A phenylalanine sits on a helix of the target, a LuxR family transcriptional regulator from Bradyrhizobium, its aromatic ring surrounded by mostly polar and positively charged side chains. This is the site addressed by a helical minibinder of 79 residues.

The target sequence: MADVQEVVLSERERLCLRWAEEGKSSCVIGVILKVSENTVNFHVKNAMRKLETTSRTQCVVKARRLI

The starting binder: PSLSAEEVARLAETGDDDDPDEVLNALNDRGISNRTIFSLIDFAASDDDEGVERAARRMSPEDAAIARAVVEFLRRRRA

Folding the sequences together gives this model.
């Protein structure tokens, strides 16, 4: 349904997914970005919704050209 | 210091588009577990009102009111 080329990710969503692509946990990403782990999970979940994925791994793969 | 449900609703109206740290930290400050908070984030993203109510039933009335307000905050900011 959603085409990756038409999906707009926020800057925070892109930053979170770039670190997730590097294998960082939400806890570690939170330390890097100076936000809580919960905030990281919020951004990742929103990105997953926008890209219509059910897993973080698939979300990162689909987002690759956007991050 | 934790935020009240009314304060969370007011923050949702002010247009702060960045991170929801303040409202999510308010849940932590009340002792709500990260596992519960993750569930609330999931329910907000998926519009799962039944999930929110299941979680709220396990909380005090005060915690439930704040949790519901935070879910609404997150829904407004998920664009």
């Amino acid at each position: 349904m959603a085409d990756v080329q038409e999906v707009v990710l926020s800057e925070r969503e892109r930053l979170c997914l770039r670190w997730a692509e590097e294998g960082k946990s939400s806890c570690v990403i939170g330390v890097i970005l100076k936000v809580s782990e919960n905030t990281v999970n919020f951004h990742v979940k929103n990105a997953m919704r926008k890209l219509e994925t059910t897993s973080r791994t698939q979300c990162v793969v689909k987002a690759r050209r956007l991050i | 210091p934790s935020l009240s449900a009314e304060e969370v609703a007011r923050l949702a109206e002010t247009g702060d588009d960045d991170d929801p740290d303040e409202v999510l930290n308010a849940l932590n400050d009340r002792g709500i577990s990260n596992r519960t908070i993750f569930s609330l984030i999931d329910f907000a993203a998926s519009d799962d009102d039944e999930g929110v109510e299941r979680a709220a039933r396990r909380m005090s009335p005060e915690d439930a009111a704040i949790a519901r307000a935070v879910v609404e905050f997150l829904r407004r900011r998920r664009a």

The ring is target Phe42, and the binder meets it with Pro20, Ile41 and Leu74. To one side, binder helix 2 lies against target Val35, Ser36 and Thr39, and helices 2 and 3 both reach target Asn38. To the other, helix 3 meets target Lys45 and the end of helix 5 meets target Arg49. Structures and outcomes alike are computational: a prediction, not an assay, decides each verdict. All mutations are in the binder, and each variant is compared with the parent sequence, meaning the best design up to that point.

I41H with R78S, compared with the parent sequence, is predicted to reduce affinity for the target. Binder Ile41 rests against target Phe42 and Lys45, while binder Arg78 lies along target Arg49. The variant has no reliable placement on the target. A polar imidazole may be a poor substitute for an aliphatic group beside the ring, but its effect cannot be separated from that of the serine.

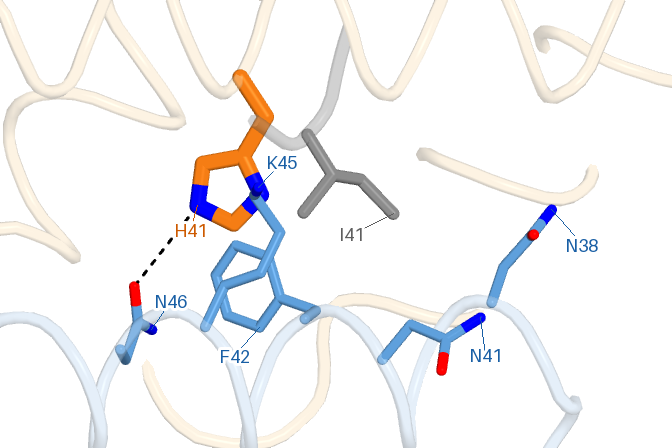
The I41H site, with the old side chain in gray, the new one in orange and target residues, including Phe42 and Lys45, in blue. The close-ups each come from a single predicted structure, whose polar contacts are dashed; only those that persist from model to model count as bonds in the text.

For the L24F variant, modelled binding is stronger than that of the parent sequence. Binder Leu24 touches target Asn38 and Thr39; phenylalanine keeps those contacts and extends to target Phe42. The added ring-to-ring packing plausibly outweighs the loss of a hydrogen bond from binder Asn28 to target Asn38. L24F is carried forward.

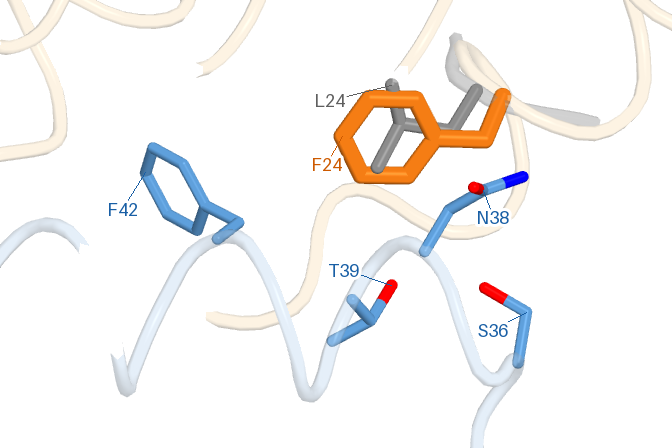
L24F beside target Ser36, Asn38, Thr39 and Phe42.

When D19Y and F24S are applied, contact with the target should weaken greatly. In the parent, binder Asp19 only grazes target Val35 and Thr39, whereas binder Phe24 spans target Asn38, Thr39 and Phe42. No convincing complex emerges for the variant. Serine probably leaves a gap where the ring was, though exchanging an acid for a bulky tyrosine could also contribute.

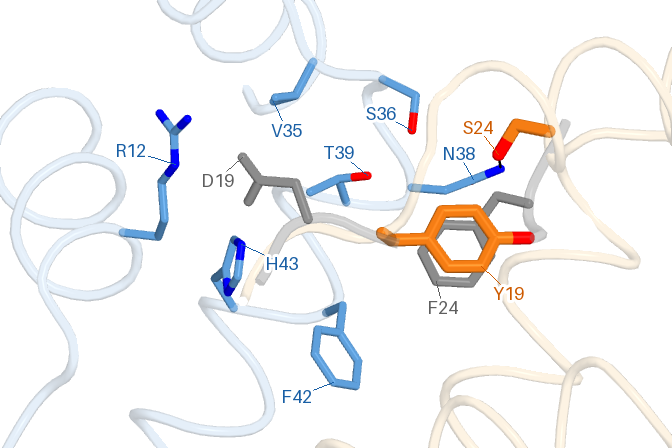
D19Y and F24S, with target residues including Val35, Thr39 and Phe42.

Predicted binding after N34L is sharply reduced. The amide of binder Asn34, on helix 3, forms a hydrogen bond with target Asn38, and with leucine in its place the binder cannot be positioned with confidence. Leucine is similar in size but has no side-chain donor or acceptor, which suggests that polarity matters here.

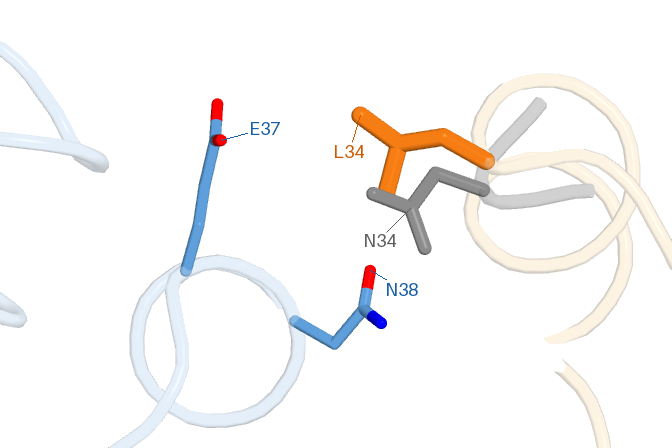
N34L near target Glu37 and Asn38.

L74E is predicted to lower affinity far below that of the parent sequence. Binder Leu74 reaches from helix 5 to target Phe42, and the glutamate variant finds no dependable fit. The likely cost is twofold: a hydrophobic contact disappears, and a carboxylate would have to shed water to sit against a nonpolar ring.

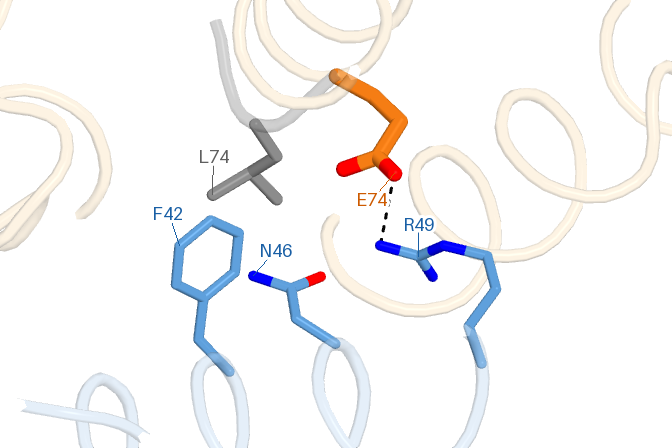
L74E with target Phe42, Asn46 and Arg49.

The D21L variant comes next, and its computed binding is much weaker than the parent's. Binder Asp21 rests against target Val35 and Ser36, and hydrogen bonds to the backbone of Ser36 and the hydroxyls of Ser36 and Thr39. A leucine side chain can make none of these bonds, and the binding mode becomes uncertain. This polar network appears to hold helix 2 in register.

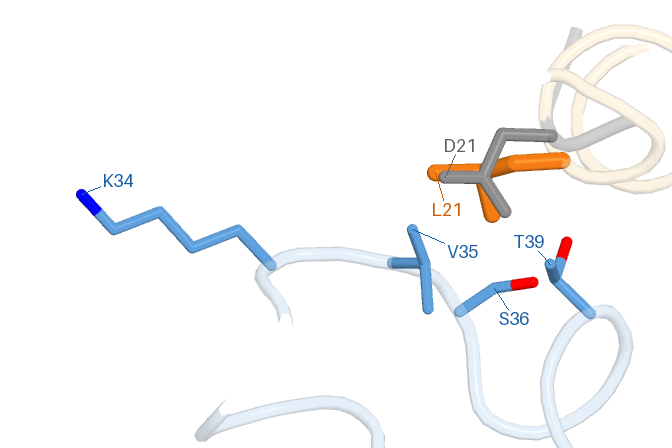
D21L, laid onto the parent's pose, beside target Val35, Ser36 and Thr39.

With L74W in place, the hold on the target should weaken. Tryptophan preserves the hydrophobic character that binder Leu74 presents to target Phe42, yet it yields no trustworthy arrangement of the complex. The penalty is milder than with glutamate, so the position seems to care about both polarity and shape, with the indole perhaps too large for the space.

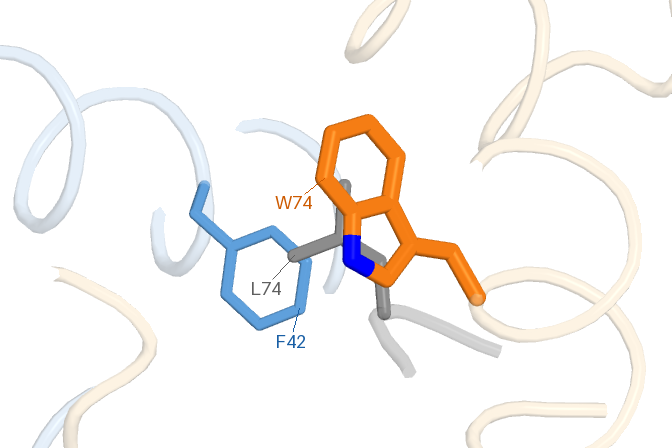
L74W next to target Phe42.

Binding after P20V is expected to improve. Binder Pro20 contacts target Thr39 and Phe42, while valine contacts only the ring. Elsewhere, binder Asn28 regains its hydrogen bond to target Asn38, and binder Asp21 and Ile41 lose packing against target Ser36 and Asn41, respectively. These contacts do not clearly explain the gain, although releasing proline's backbone constraint may let helix 2 settle differently. P20V joins L24F in the parent sequence.

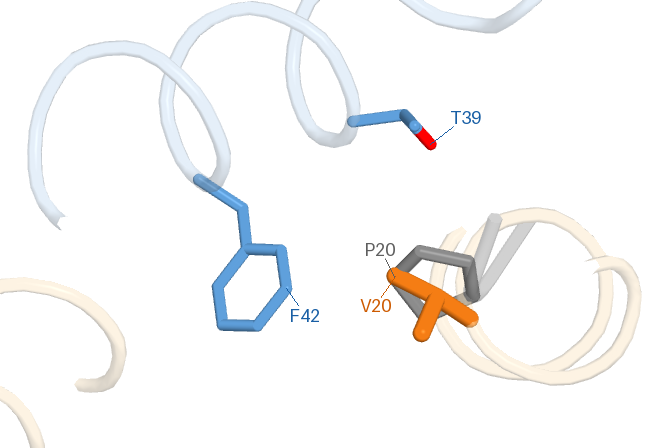
P20V with target Thr39 and Phe42.

Together, D21S, F38Y, I41L and L74F are predicted to cut affinity severely. In the parent, binder Asp21 bonds to target Ser36 and Thr39, binder Phe38 covers target Glu37, Asn38 and Asn41, and binder Ile41 and Leu74 meet target Phe42. The variant has no well-defined docking. Serine may be too short to replace the aspartate, but any of the four mutations could be responsible.

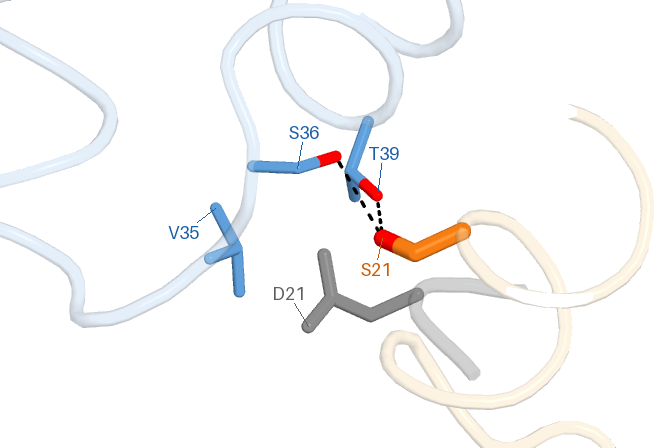
The D21S site beside target Val35, Ser36 and Thr39.

In the N28R variant, modelled binding is far weaker than in the parent sequence. Like binder Asn28, the arginine hydrogen bonds to target Asn38, and it also reaches target Ser36. Binder Asp17 gains contacts with target Ser10 and His43 as well. However, binder Asn34 loses its bond to target Asn38, and binder Ile41 and Ala45 come away from target Lys45. Accommodating the long side chain seems to unseat helix 3, so a new hydrogen bond can accompany a net loss.

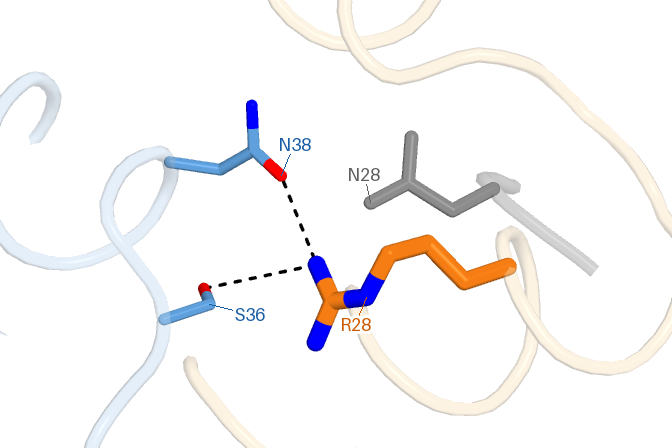
N28R with target Ser36 and Asn38.

Once I37S and I41H are introduced, association with the target should weaken markedly. These helix 3 isoleucines supply nonpolar surface, binder Ile37 to target Asn38 and binder Ile41 to target Phe42 and Lys45. With both made polar, no credible complex is predicted. This agrees with the earlier variant containing I41H, although neither tests the histidine alone.

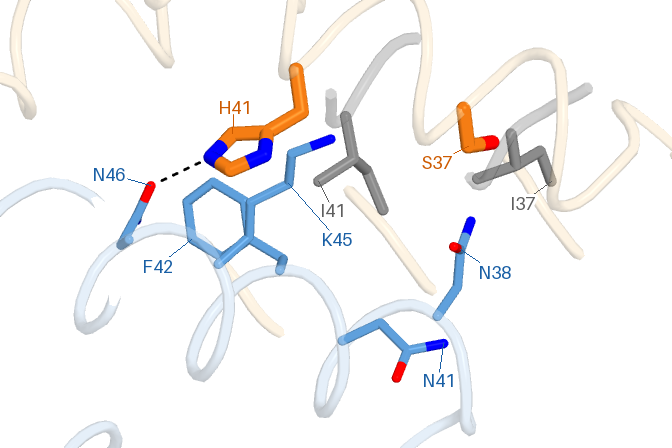
I41H and I37S among target residues including Asn38, Phe42 and Lys45.

Computed binding after D21T, N34Q, I41M and D42Q is greatly reduced. The set alters the binder's hydrogen-bonding partners for target Ser36, Thr39 and Asn38, puts a more flexible chain beside target Phe42, and removes the charge that binder Asp42 pairs with target Lys45. The resulting pose is too uncertain to read, and the blame cannot be apportioned.

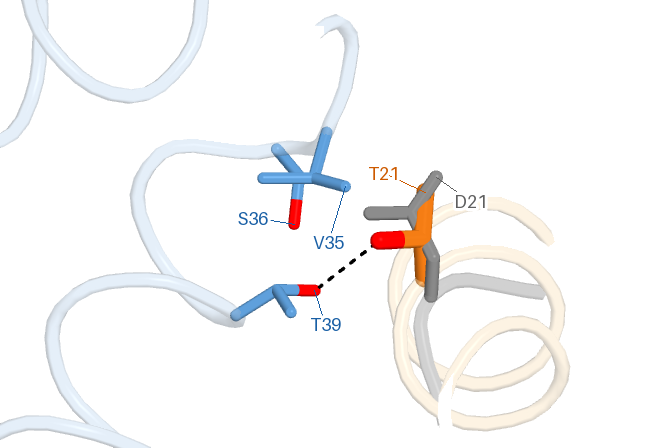
The D21T site near target Val35, Ser36 and Thr39.

The combination of D18E, F24L, I37M and L74F is predicted to reduce affinity substantially. Binder Glu18 just brushes target Arg12, where the aspartate had no steady partner, and binder Leu24 gives up the reach to target Phe42. Binder Met37 and Phe74 keep their predecessors' partners, target Asn38 and Phe42. As with N28R, binder Ile41 and Ala45 lose touch with target Lys45, so a disturbed helix 3 may be part of the cost.

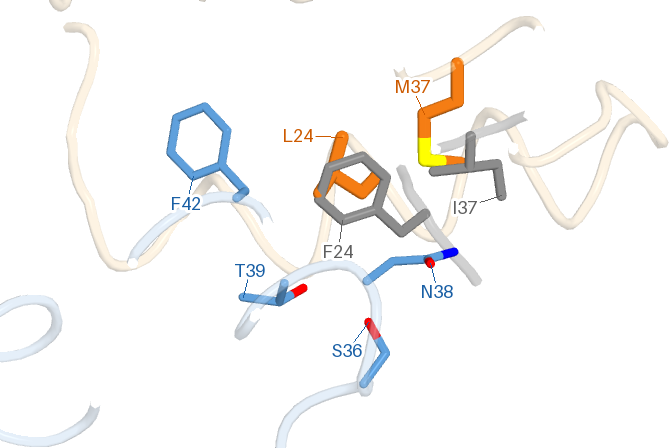
F24L and I37M with target Ser36, Asn38, Thr39 and Phe42.

For the variant carrying F38D and A45L, predicted binding is far stronger than that of the parent sequence. Binder position 38 trades aromatic packing over target Glu37, Asn38 and Asn41 for a salt bridge to target Lys45. Binder Ala45 offered a methyl group to that lysine and a backbone hydrogen bond to target Arg49; leucine instead spreads across target Lys45, Asn46 and Arg49. The backbone of binder Arg78 also picks up target Asn46. Charge complementarity and fuller packing are both plausible contributors, and the pair is carried forward together.

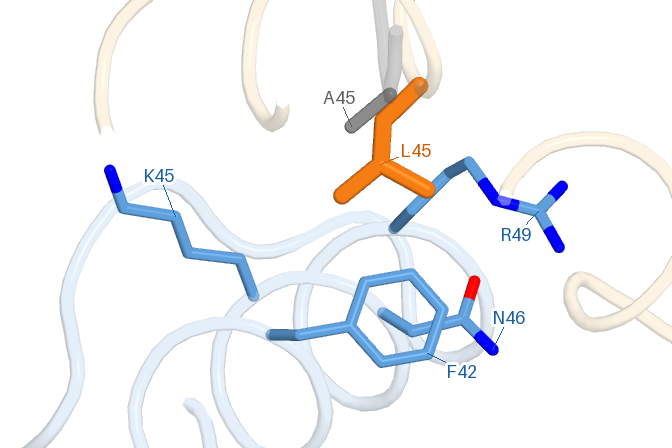
A45L with target Phe42, Lys45, Asn46 and Arg49.

When I37L and R78H are applied, binding is expected to weaken considerably. Binder Leu37 still touches target Asn38, and binder His78 still lies against target Arg49, but the backbone bonds from position 78 to target Asn46 and Arg49 are gone. Despite new hydrogen bonds elsewhere, binder Asn28 and Asn34 release target Asn38, and binder Asp38 loses its salt bridge. Removing the arginine's positive charge from beside target Arg49 is evidently not enough to offset the rest.

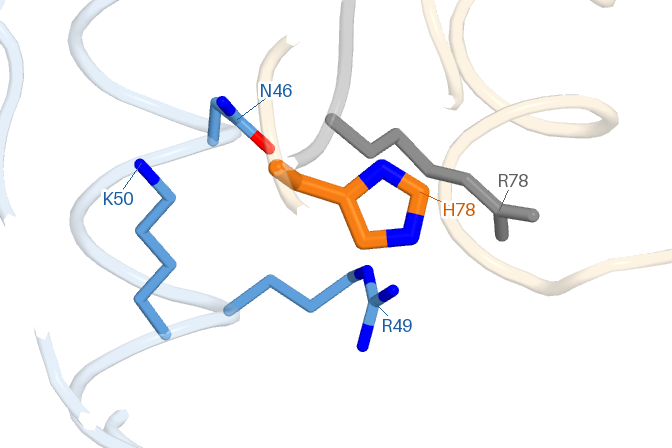
R78H near target Asn46, Arg49 and Lys50.

Modelled binding after D38N, S39T, I41L and R78A is reduced. The neutral amide at binder position 38 only skims target Asn41 and Lys45, and binder position 39 stays out of contact. Binder Leu41 adds target Asn41 and Lys45 to its contacts, and binder Ala78 reaches target Phe42, but binder Leu45 slips off target Arg49 and binder Ala79 loses its backbone bond to target Lys50. The missing salt bridge is one candidate cause among several.

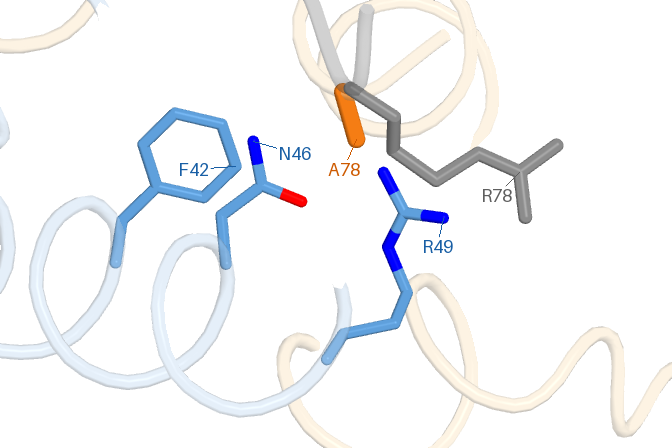
R78A beside target Phe42, Asn46 and Arg49.

F24N, N28Y, N34Y and L45T, set against the parent sequence, are predicted to bring a large drop in affinity. Binder Asn24 replaces broad packing with a hydrogen bond to target Thr39, neither tyrosine keeps the bond to target Asn38, and binder Thr45 makes only glancing contact with target Phe42 and Lys45. The whole binder shifts, its Asp21 leaving target Ser36 and Thr39 for target Arg12. Too many supports seem to have gone at once to preserve the original register.

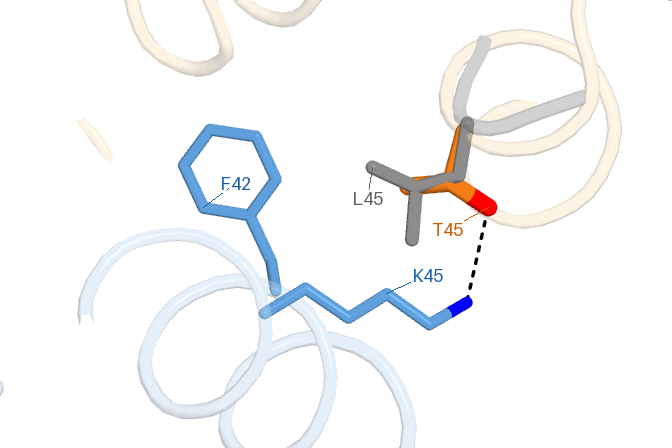
L45T near target Phe42 and Lys45, with the old binder laid onto the new pose.

Next is the variant with F24L, I66L, R77V and R78A, whose computed binding is stronger than the parent's. Binder Leu24 keeps target Asn38 and Thr39 but not Phe42, binder Val77 takes over the arginine's contact with that ring, and binder position 66 has no steady target contact. Binder Ala78 retains a backbone bond to target Arg49 without placing a positive charge beside it. Binder Asp17 and Val20 gain packing with target Arg12 and His43, respectively, while the side-chain bonds of binder Asn28 and Asn34 and the salt bridge of binder Asp38 lapse. Shedding two arginines near a basic surface is an attractive explanation, but F24L and R78A have each appeared in poorer variants, and no mutation is isolated here. All four are carried forward.

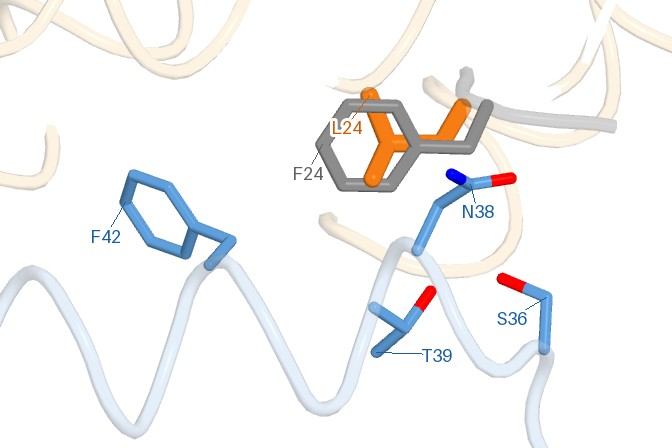
F24L with target Ser36, Asn38, Thr39 and Phe42.

With D18A, D21T, I37L and A78G applied, predicted binding stays about the same. Binder Ala18 forfeits a salt bridge to target Arg12, but binder Thr21 still hydrogen bonds to target Thr39 and the backbone of target Ser36. Binder Leu37 stays on target Asn38, and the backbone of binder Gly78 bonds to target Asn46 as well as Arg49. Binder Asn28 and Asn34 recover their bonds to target Asn38, so gains and losses may cancel. The parent sequence is retained.

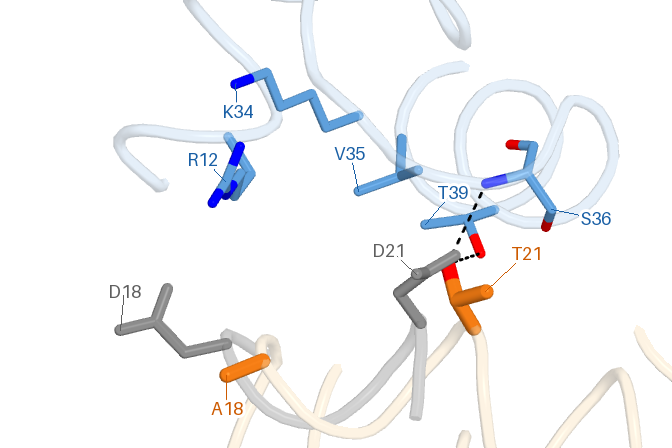
D21T and D18A, with target residues including Arg12, Ser36 and Thr39.

The best design overall is therefore the one reached with F24L, I66L, R77V and R78A. It differs from the start by P20V, F38D, A45L, I66L, R77V and R78A, position 24 having returned to leucine. Its interface is confidently modelled, and its predicted binding is far better than that of the starting binder.

Its sequence: PSLSAEEVARLAETGDDDDVDEVLNALNDRGISNRTIDSLIDFALSDDDEGVERAARRMSPEDAALARAVVEFLRRVAA

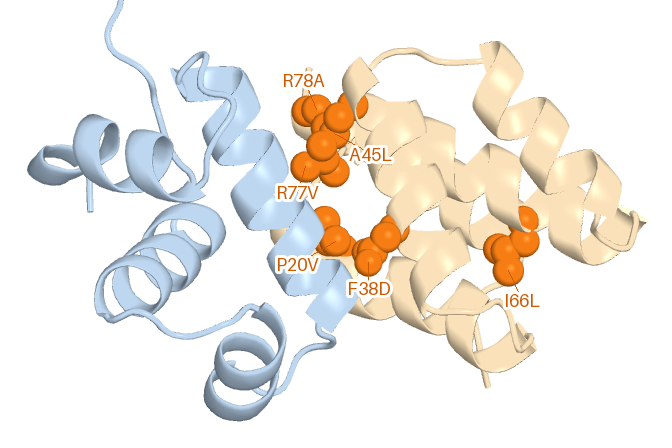
The final complex, with the target in pale blue, the binder in pale orange and side chains that differ from the start as orange spheres.

The predictions favor a binder that surrounds target Phe42 with medium-sized aliphatic side chains, here Val20, Ile41, Leu45, Leu74 and Val77. Binder position 24 does best with a hydrophobic residue over target Asn38 and Thr39: phenylalanine wins the direct comparison, although the best design manages with leucine. Beside this patch, binder position 21 needs to hydrogen bond with target Ser36 and Thr39, a job that aspartate does well and threonine manages in one of the two combinations containing it. Around target Asn38, the preference is for compact amides at binder positions 28 and 34, with isoleucine at 37.

The target's basic residues are best met with acids, binder Asp18 at target Arg12 and binder Asp38 and Asp42 near target Lys45, though in the final design Asp38 bonds to target Asn38 and Asn41 instead. Toward target Arg49, the favored combination is packing from binder Leu45 and a small, uncharged residue at binder position 78 that bonds through its backbone. The predictions argue against an acid or a very large ring at binder position 74, leucine in place of the polar residues at 21 and 34, arginine at 28 and, less certainly, polar replacements for the isoleucines of helix 3.